User: The target is a phosphohistidine phosphatase from Entotheonella, possibly just one domain of it. Where does this nanobody sit?

Target: MELFLMRHGIAAKPQFYDSDRQRPLTDQGAQQHDRVIRILAPLIEPLDHLLTSPYTRARQTAEITAAALSCANPVEETDCLADDCSVDTVLHLLQQYPPSAHVLCVGHEPHMSHLSAVFLDGKGRSVISFQPGSVVSLAFRGHPQAGQGALRFFLQPAEVLLLAGQ

Starting nanobody: QVQLVESGGGLVQPGGSLRLSCAASRSISSFSVAGWYRQAPGKERESVASHISDGLIIYADSVKGRFTISRDNAKNTVYLQMNSLKPEDTAVYYCTTREYNRPRLSWGQGTQVTVSS

Predicted complex (target, then binder):
Amino acid sequence: MELFLMRHGIAAKPQFYDSDRQRPLTDQGAQQHDRVIRILAPLIEPLDHLLTSPYTRARQTAEITAAALSCANPVEETDCLADDCSVDTVLHLLQQYPPSAHVLCVGHEPHMSHLSAVFLDGKGRSVISFQPGSVVSLAFRGHPQAGQGALRFFLQPAEVLLLAGQ
Amino acid sequence: QVQLVESGGGLVQPGGSLRLSCAASRSISSFSVAGWYRQAPGKERESVASHISDGLIIYADSVKGRFTISRDNAKNTVYLQMNSLKPEDTAVYYCTTREYNRPRLSWGQGTQVTVSS
């Protein structure tokens, strides 16, 4: 499986929203993600499945992604990508997809860092931190398993935009 | 498959304005994305403006502050208001949509916009 783990883009400040679930991307955060994902598209597409946390900021990030690149299936919401979902629950979810699939997941910190660490070294102590809109690419010979991920890249929006001269 | 029909293109002088319309064969409230792309001669298509279902709007840097995307759900129509037009805005403009249950963008036939003295 080619697995992509992405943190949602830059979101509005928490103090302006009664529900954290409803907290959206900022206009600038949405524009940044659109620019970044169009640059990254050749490294990611074609996707088979695009999965997202149901939180507004994650769903918006997924919809911008789906507008910018080729995906074989509609955007799918799952509570398994909410910040409180266990690693074992995510592993069980990913087993429902073909082992050869290209799957992108939009989620939250610290969940994305934790998943990445478990897939890379099996222990879950992360040495990487996702900025809003960061993406990691992990390759597996079959379905994802702890400690079996091969890191292909970890890219953050600032570096992507700098390299593209934007 | 949704049908999209663009109108409102034409010839305009630099600094002028045009309003593009895109009539959809289905309710635009079912779209997760509605937007505009353009393609200039000898260039790749580029995104100009996108309206995301949650009220989020994205503009290309080259048109920000000059172009405004909007929609009228009662008329099933998406608009692109283009002000302070420049010769660099000369292109074929395409309406694009994606429905919640569809993986890919649907495209209109395009409408020509020409900005020339």
């Amino acid at each position: 499986m080619e697995l992509f783990l992405m943190r949602h883009g830059i979101a509005a400040k928490p103090q302006f929203y009664d529900s954290d679930r409803q907290r959206p991307l900022t206009d600038q955060g949405a524009q940044q993600h659109d620019r970044v994902i169009r640059i990254l598209a050749p490294l990611i597409e074609p996707l088979d499945h695009l999965l997202t946390s149901p939180y507004t900021r994650a769903r918006q990030t997924a919809e911008i992604t789906a507008a910018a690149l080729s995906c074989a299936n509609p955007v799918e919401e799952t509570d398994c990508l909410a910040d409180d979902c266990s690693v074992d629950t995510v592993l069980h979810l990913l087993q429902q997809y073909p082992p050869s699939a290209h799957v992108l997941c939009v989620g939250h910190e610290p969940h994305m860092s934790h998943l990445s660490a478990v897939f890379l070294d099996g222990k879950g102590r992360s040495v990487i931190s996702f900025q809003p809109g960061s993406v990691v690419s992990l390759a597996f010979r079959g379905h994802p398993q702890a400690g079996q991920g091969a890191l292909r890249f970890f890219l953050q929006p600032a570096e992507v935009l700098l390299l593209a001269g934007q | 498959q949704v049908q999209l029909v663009e109108s409102g293109g034409g010839l305009v002088q630099p600094g002028g304005s045009l309003r593009l319309s895109c009539a959809a064969s289905r309710s635009i409230s079912s779209f997760s994305v509605a937007g505009w792309y353009r393609q200039a001669p000898g260039k790749e298509r580029e995104s100009v403006a996108s309206h995301i279902s949650d009220g989020l709007i994205i503009y290309a840097d080259s048109v920000k502050g000059r172009f405004t995307i909007s929609r009228d759900n009662a008329k099933n129509t998406v608009y692109l208001q283009m002000n302070s037009l420049k010769p660099e805005d000369t292109a074929v403009y395409y309406c694009t949509t994606r429905e919640y249950n569809r993986p890919r963008l649907s495209w209109g036939q395009g409408t020509q916009v020409t900005v020339s003295s």

Model: It sits across two target helices, around A30 and I64, and the loop following the second. Its CDR2 covers hydrophobic side chains, its framework meets R35 and R38, and CDR3 reaches the loop. Numbering is sequential along each chain, not an antibody scheme. All structures and outcomes here are computed predictions, not measurements.

User: Trial 1 gives the binder Y59F and Y100E. What happens?

Model: The pair is predicted to be deleterious. Originally, Y59 in CDR2 grazes target Q31, while Y100 in CDR3 brushes target R59 and P74. The variant has no reliable pose, and such faint contacts don't explain why.

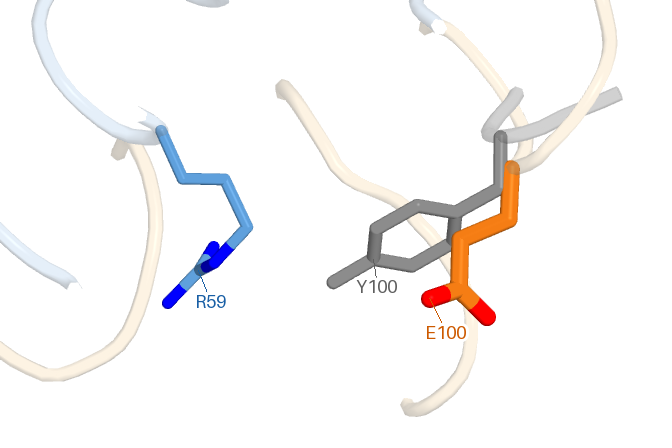
Y100E beside target R59, with the old side chain gray, the new one orange and target residues blue. Only one of the repeated predictions is pictured each time, with dashes for its possible hydrogen bonds; the text follows the consensus of the predictions, so the two can differ.

User: And trial 2, with R98Y, R102F and R104Y in CDR3?

Model: These mutations are predicted to be strongly deleterious, leaving the pose uncertain. R102 and R104 only skim the target loop, but R98 has a salt bridge to target E63, which tyrosine cannot replace.

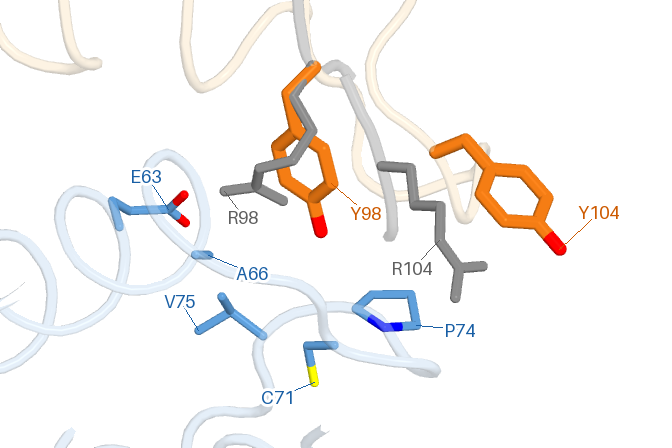
R98Y and R104Y overlaid on the earlier pose, near target E63, C71 and P74.

User: What about L56Y, I58L and R102Y in trial 3?

Model: The prediction is strongly deleterious, with no dependable placement. In CDR2, L56 rests against target A30 and Q60, and I58 against A30, D34 and I64. Reshaping both may spoil a close fit, though R102 changes too.

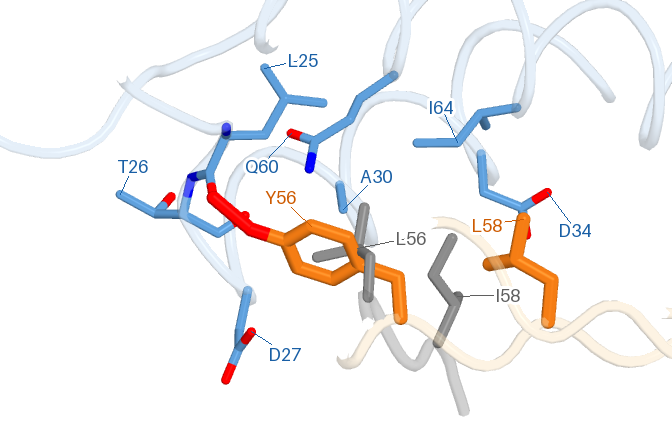
L56Y and I58L among target L25, A30, D34, Q60 and I64.

User: Trial 4 tries D54E, L56I and R98K.

Model: That combination is predicted to be neutral. E54 packs against target R59, where D54 only grazes Q60. I56 keeps target Q60 and swaps A30 for I64. K98 trades the E63 salt bridge for hydrogen bonds to the target backbone at A66 and L69. These conservative exchanges seem to balance out, and the starting design remains the current lead.

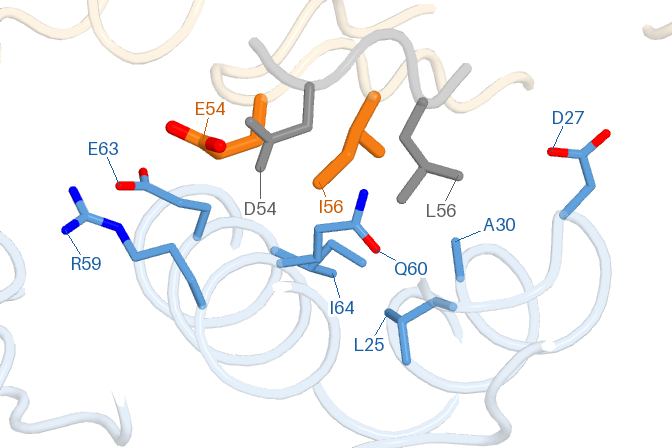
L56I and D54E with target A30, R59, Q60 and I64.

User: How do Y100R and L105Q fare in trial 5?

Model: They are predicted to be strongly beneficial, and both enter the current lead. Unlike the loosely touching tyrosine, R100 forms salt bridges with target E63 and E77, despite lying near positive R59. Q105, like the leucine, only brushes the helix at target A67. Binder S53 gains hydrogen bonds to target R59 and E63, and D54 a salt bridge to R59, while S32 loses its bond to E63. This polar network plausibly explains the gain, but neither mutation is tested alone.

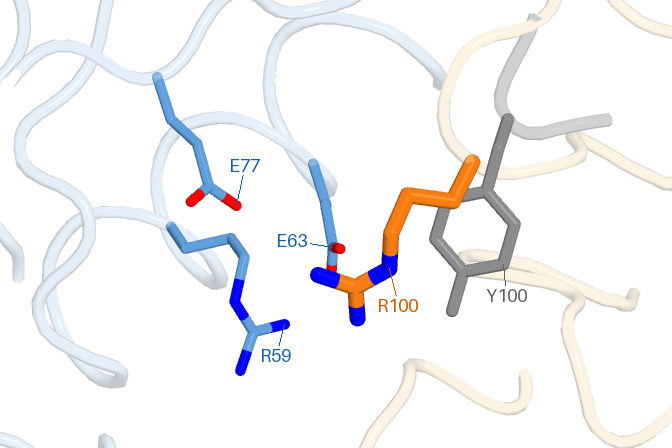
Y100R with target R59, E63 and E77.

User: Trial 6 puts I58M and Y59P into that design.

Model: Together they are predicted to be highly deleterious, and no trustworthy pose emerges. In the current lead, I58 packs against the target helices and Y59's backbone hydrogen-bonds to target Q31. Proline lacks a backbone NH and restricts the chain, which could disturb both contacts.

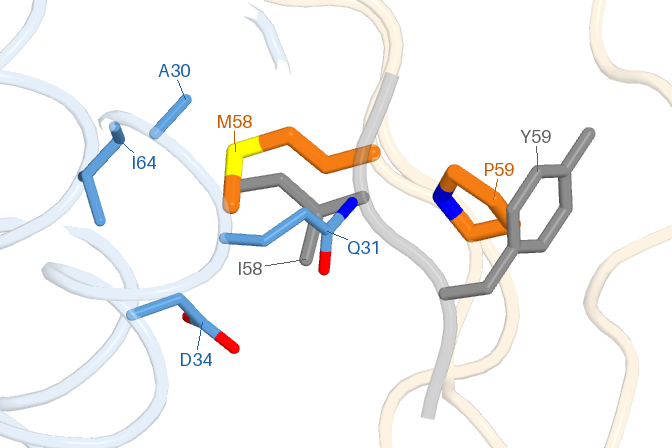
I58M and Y59P near target A30, Q31, D34 and I64.

User: What of S32H, I58L and N101E in trial 7?

Model: This set is predicted to be strongly deleterious. In CDR1, S32 leans on target E63, whereas H32 finds no stable partner. L58 keeps isoleucine's contacts, and position 101 still just grazes target P74. Binder S53, L56 and R98 each lose a contact, suggesting a wider loosening.

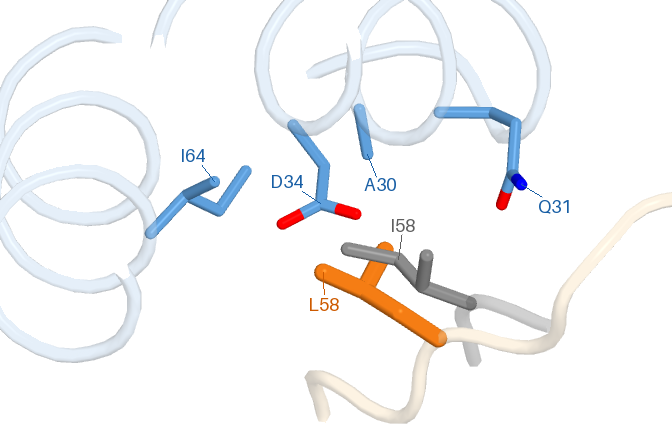
I58L against target A30, Q31, D34 and I64.

User: Trial 8 changes CDR3 with R102S, P103G and Q105E.

Model: The trio is predicted to be beneficial and joins the current lead. E105 packs against and hydrogen-bonds to target S70, where glutamine only skims A66 and A67. S102 remains peripheral, and G103 gives up proline's packing on target P74. Binder R98 gains packing on A67, although the S53 hydrogen bonds and D54 salt bridge disappear. A more flexible loop may settle better here, but the credit can't be divided.

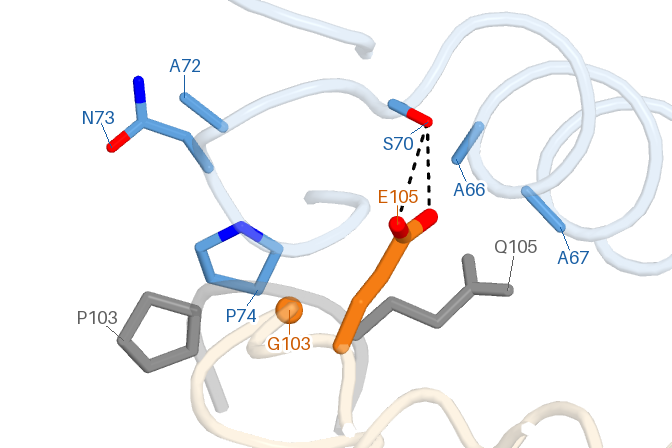
Q105E and P103G near target A67, S70, N73 and P74.

User: And R98E with E105D, in trial 9?

Model: A large deleterious effect is predicted, with no clear pose. R98 now lies along target A66 and A67 and hydrogen-bonds to the backbone of C71 and N73. Glutamate cannot donate those bonds, and the shorter D105 may not reach target S70.

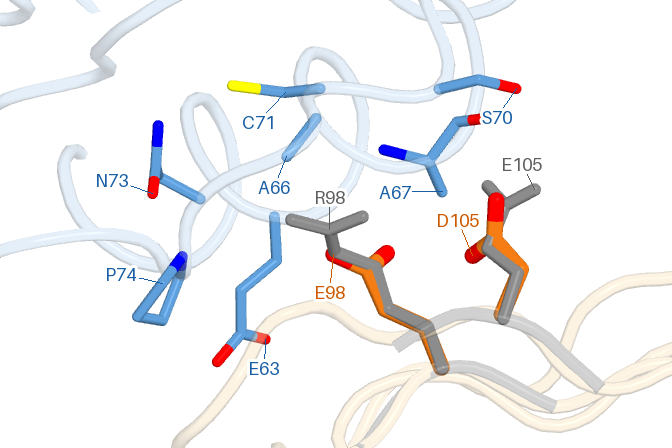
R98E and E105D overlaid on the earlier pose, near target A66, S70, C71 and N73.

User: Trial 10 pairs I58R with R100S.

Model: The pairing is predicted to be very deleterious, and its placement is unresolved. R58 would bring charge onto target A30 and I64, perhaps outweighing any attraction to D34. S100 removes a like charge near target R59, R100's only notable contact in the current lead, but any relief is not enough.

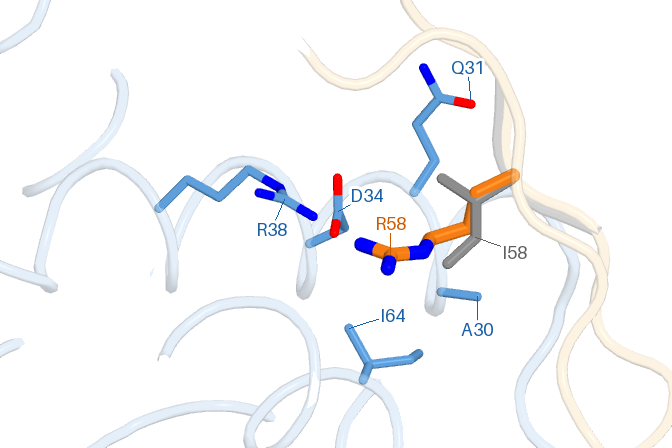
I58R overlaid on the earlier pose, near target A30, D34 and I64.

User: What do S32V, S53N and Y59W do in trial 11?

Model: They are predicted to be strongly deleterious, and the binder shifts. V32 still only grazes the target. N53 packs on target Q60, where serine brushes E63, while W59 loses the backbone bond to Q31. New contacts form, but framework Y37 and D61 lose their links to target R38 and R35, which may be the greater cost.

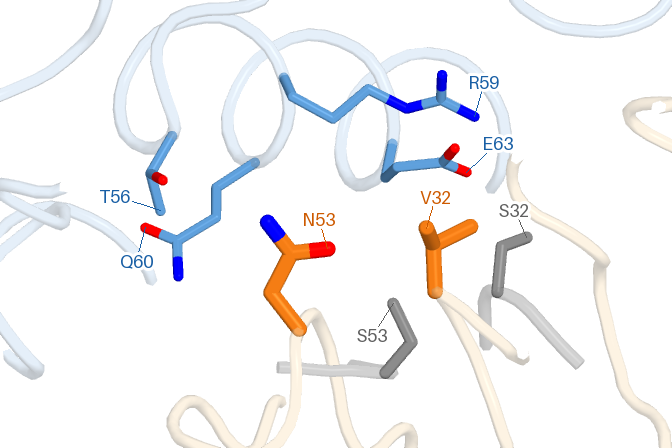
S53N and S32V near target T56, R59, Q60 and E63.

User: Trial 12 has R98F and R100V.

Model: Here the prediction is heavily deleterious, without a credible pose. V100 removes the charge beside target R59. F98 might cover target A66 and A67, but its ring cannot make arginine's hydrogen bonds to the loop backbone.

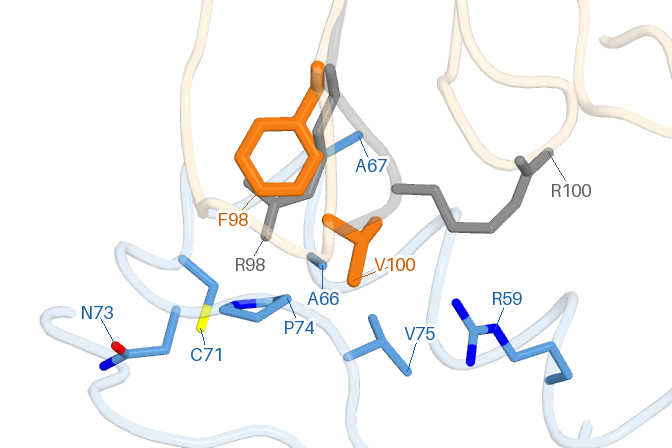
R98F and R100V overlaid on the earlier pose, near target R59, A66, C71 and N73.

User: How about V33F and I58M in trial 13?

Model: These are predicted to be strongly deleterious. F33 in CDR1 still meets target A67, and M58 keeps A30, D34 and I64. Yet the binder moves, gaining contacts at target R59 and Q60 while losing Y37's bond to R38 and R98's packing. The larger ring may push it out of place.

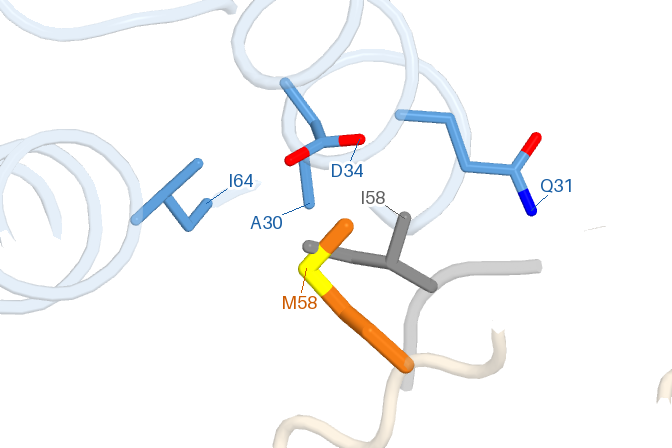
I58M with target A30, Q31, D34 and I64.

User: Trial 14 introduces L56W and E105F.

Model: Their effect is predicted to be highly deleterious, with no settled pose. L56 fits against target L25, A30 and Q60, where tryptophan may be too bulky. Phenylalanine cannot reproduce E105's hydrogen bond to target S70.

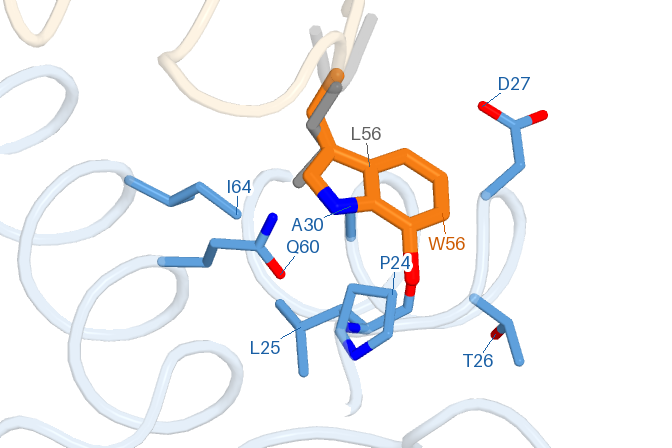
L56W among target L25, A30, Q60 and I64.

User: And trial 15, with I52K and I58T?

Model: This pair is predicted to be strongly deleterious, leaving the orientation in doubt. Both CDR2 isoleucines pack on target I64, so a charged lysine and a smaller, polar threonine probably cover it poorly.

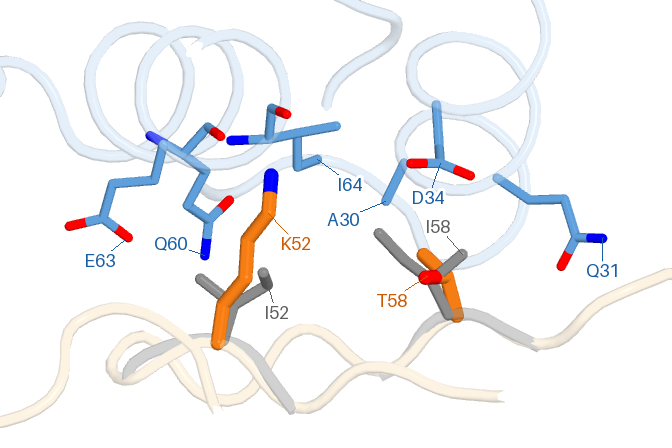
I58T and I52K overlaid on the earlier pose, near target A30, E63 and I64.

User: Which design is best overall, and what does this target want?

Model: The trial 8 design, carrying Y100R, R102S, P103G and L105E, is predicted to be far better than the start, with a moderately confident interface.

Its sequence: QVQLVESGGGLVQPGGSLRLSCAASRSISSFSVAGWYRQAPGKERESVASHISDGLIIYADSVKGRFTISRDNAKNTVYLQMNSLKPEDTAVYYCTTRERNSGRESWGQGTQVTVSS

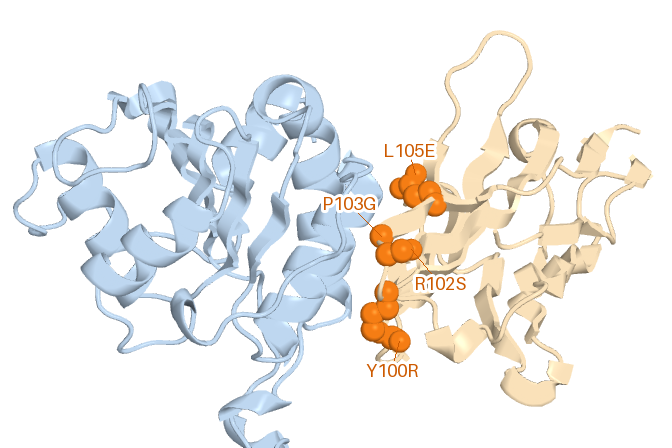
The whole final complex, with the target pale blue, the binder pale orange and side chains differing from the start as orange spheres.

The predictions favor aliphatic side chains at binder V33, I52, L56 and I58, covering target L25, A30, I64 and A67. Around them, binder Y37, Y59 and D61 make polar contacts with target R38, Q31 and R35. In CDR3, they favor a long, positive hydrogen-bond donor at 98, arginine at 100, small residues at 102 and 103, and glutamate at 105 facing target S70. R100's role is uncertain, since its salt bridges do not persist.

They disfavor aromatics at binder 56 or 98, an acid at 98, and replacing I58, even conservatively. Every trial combines mutations, so these single-position preferences remain inferences.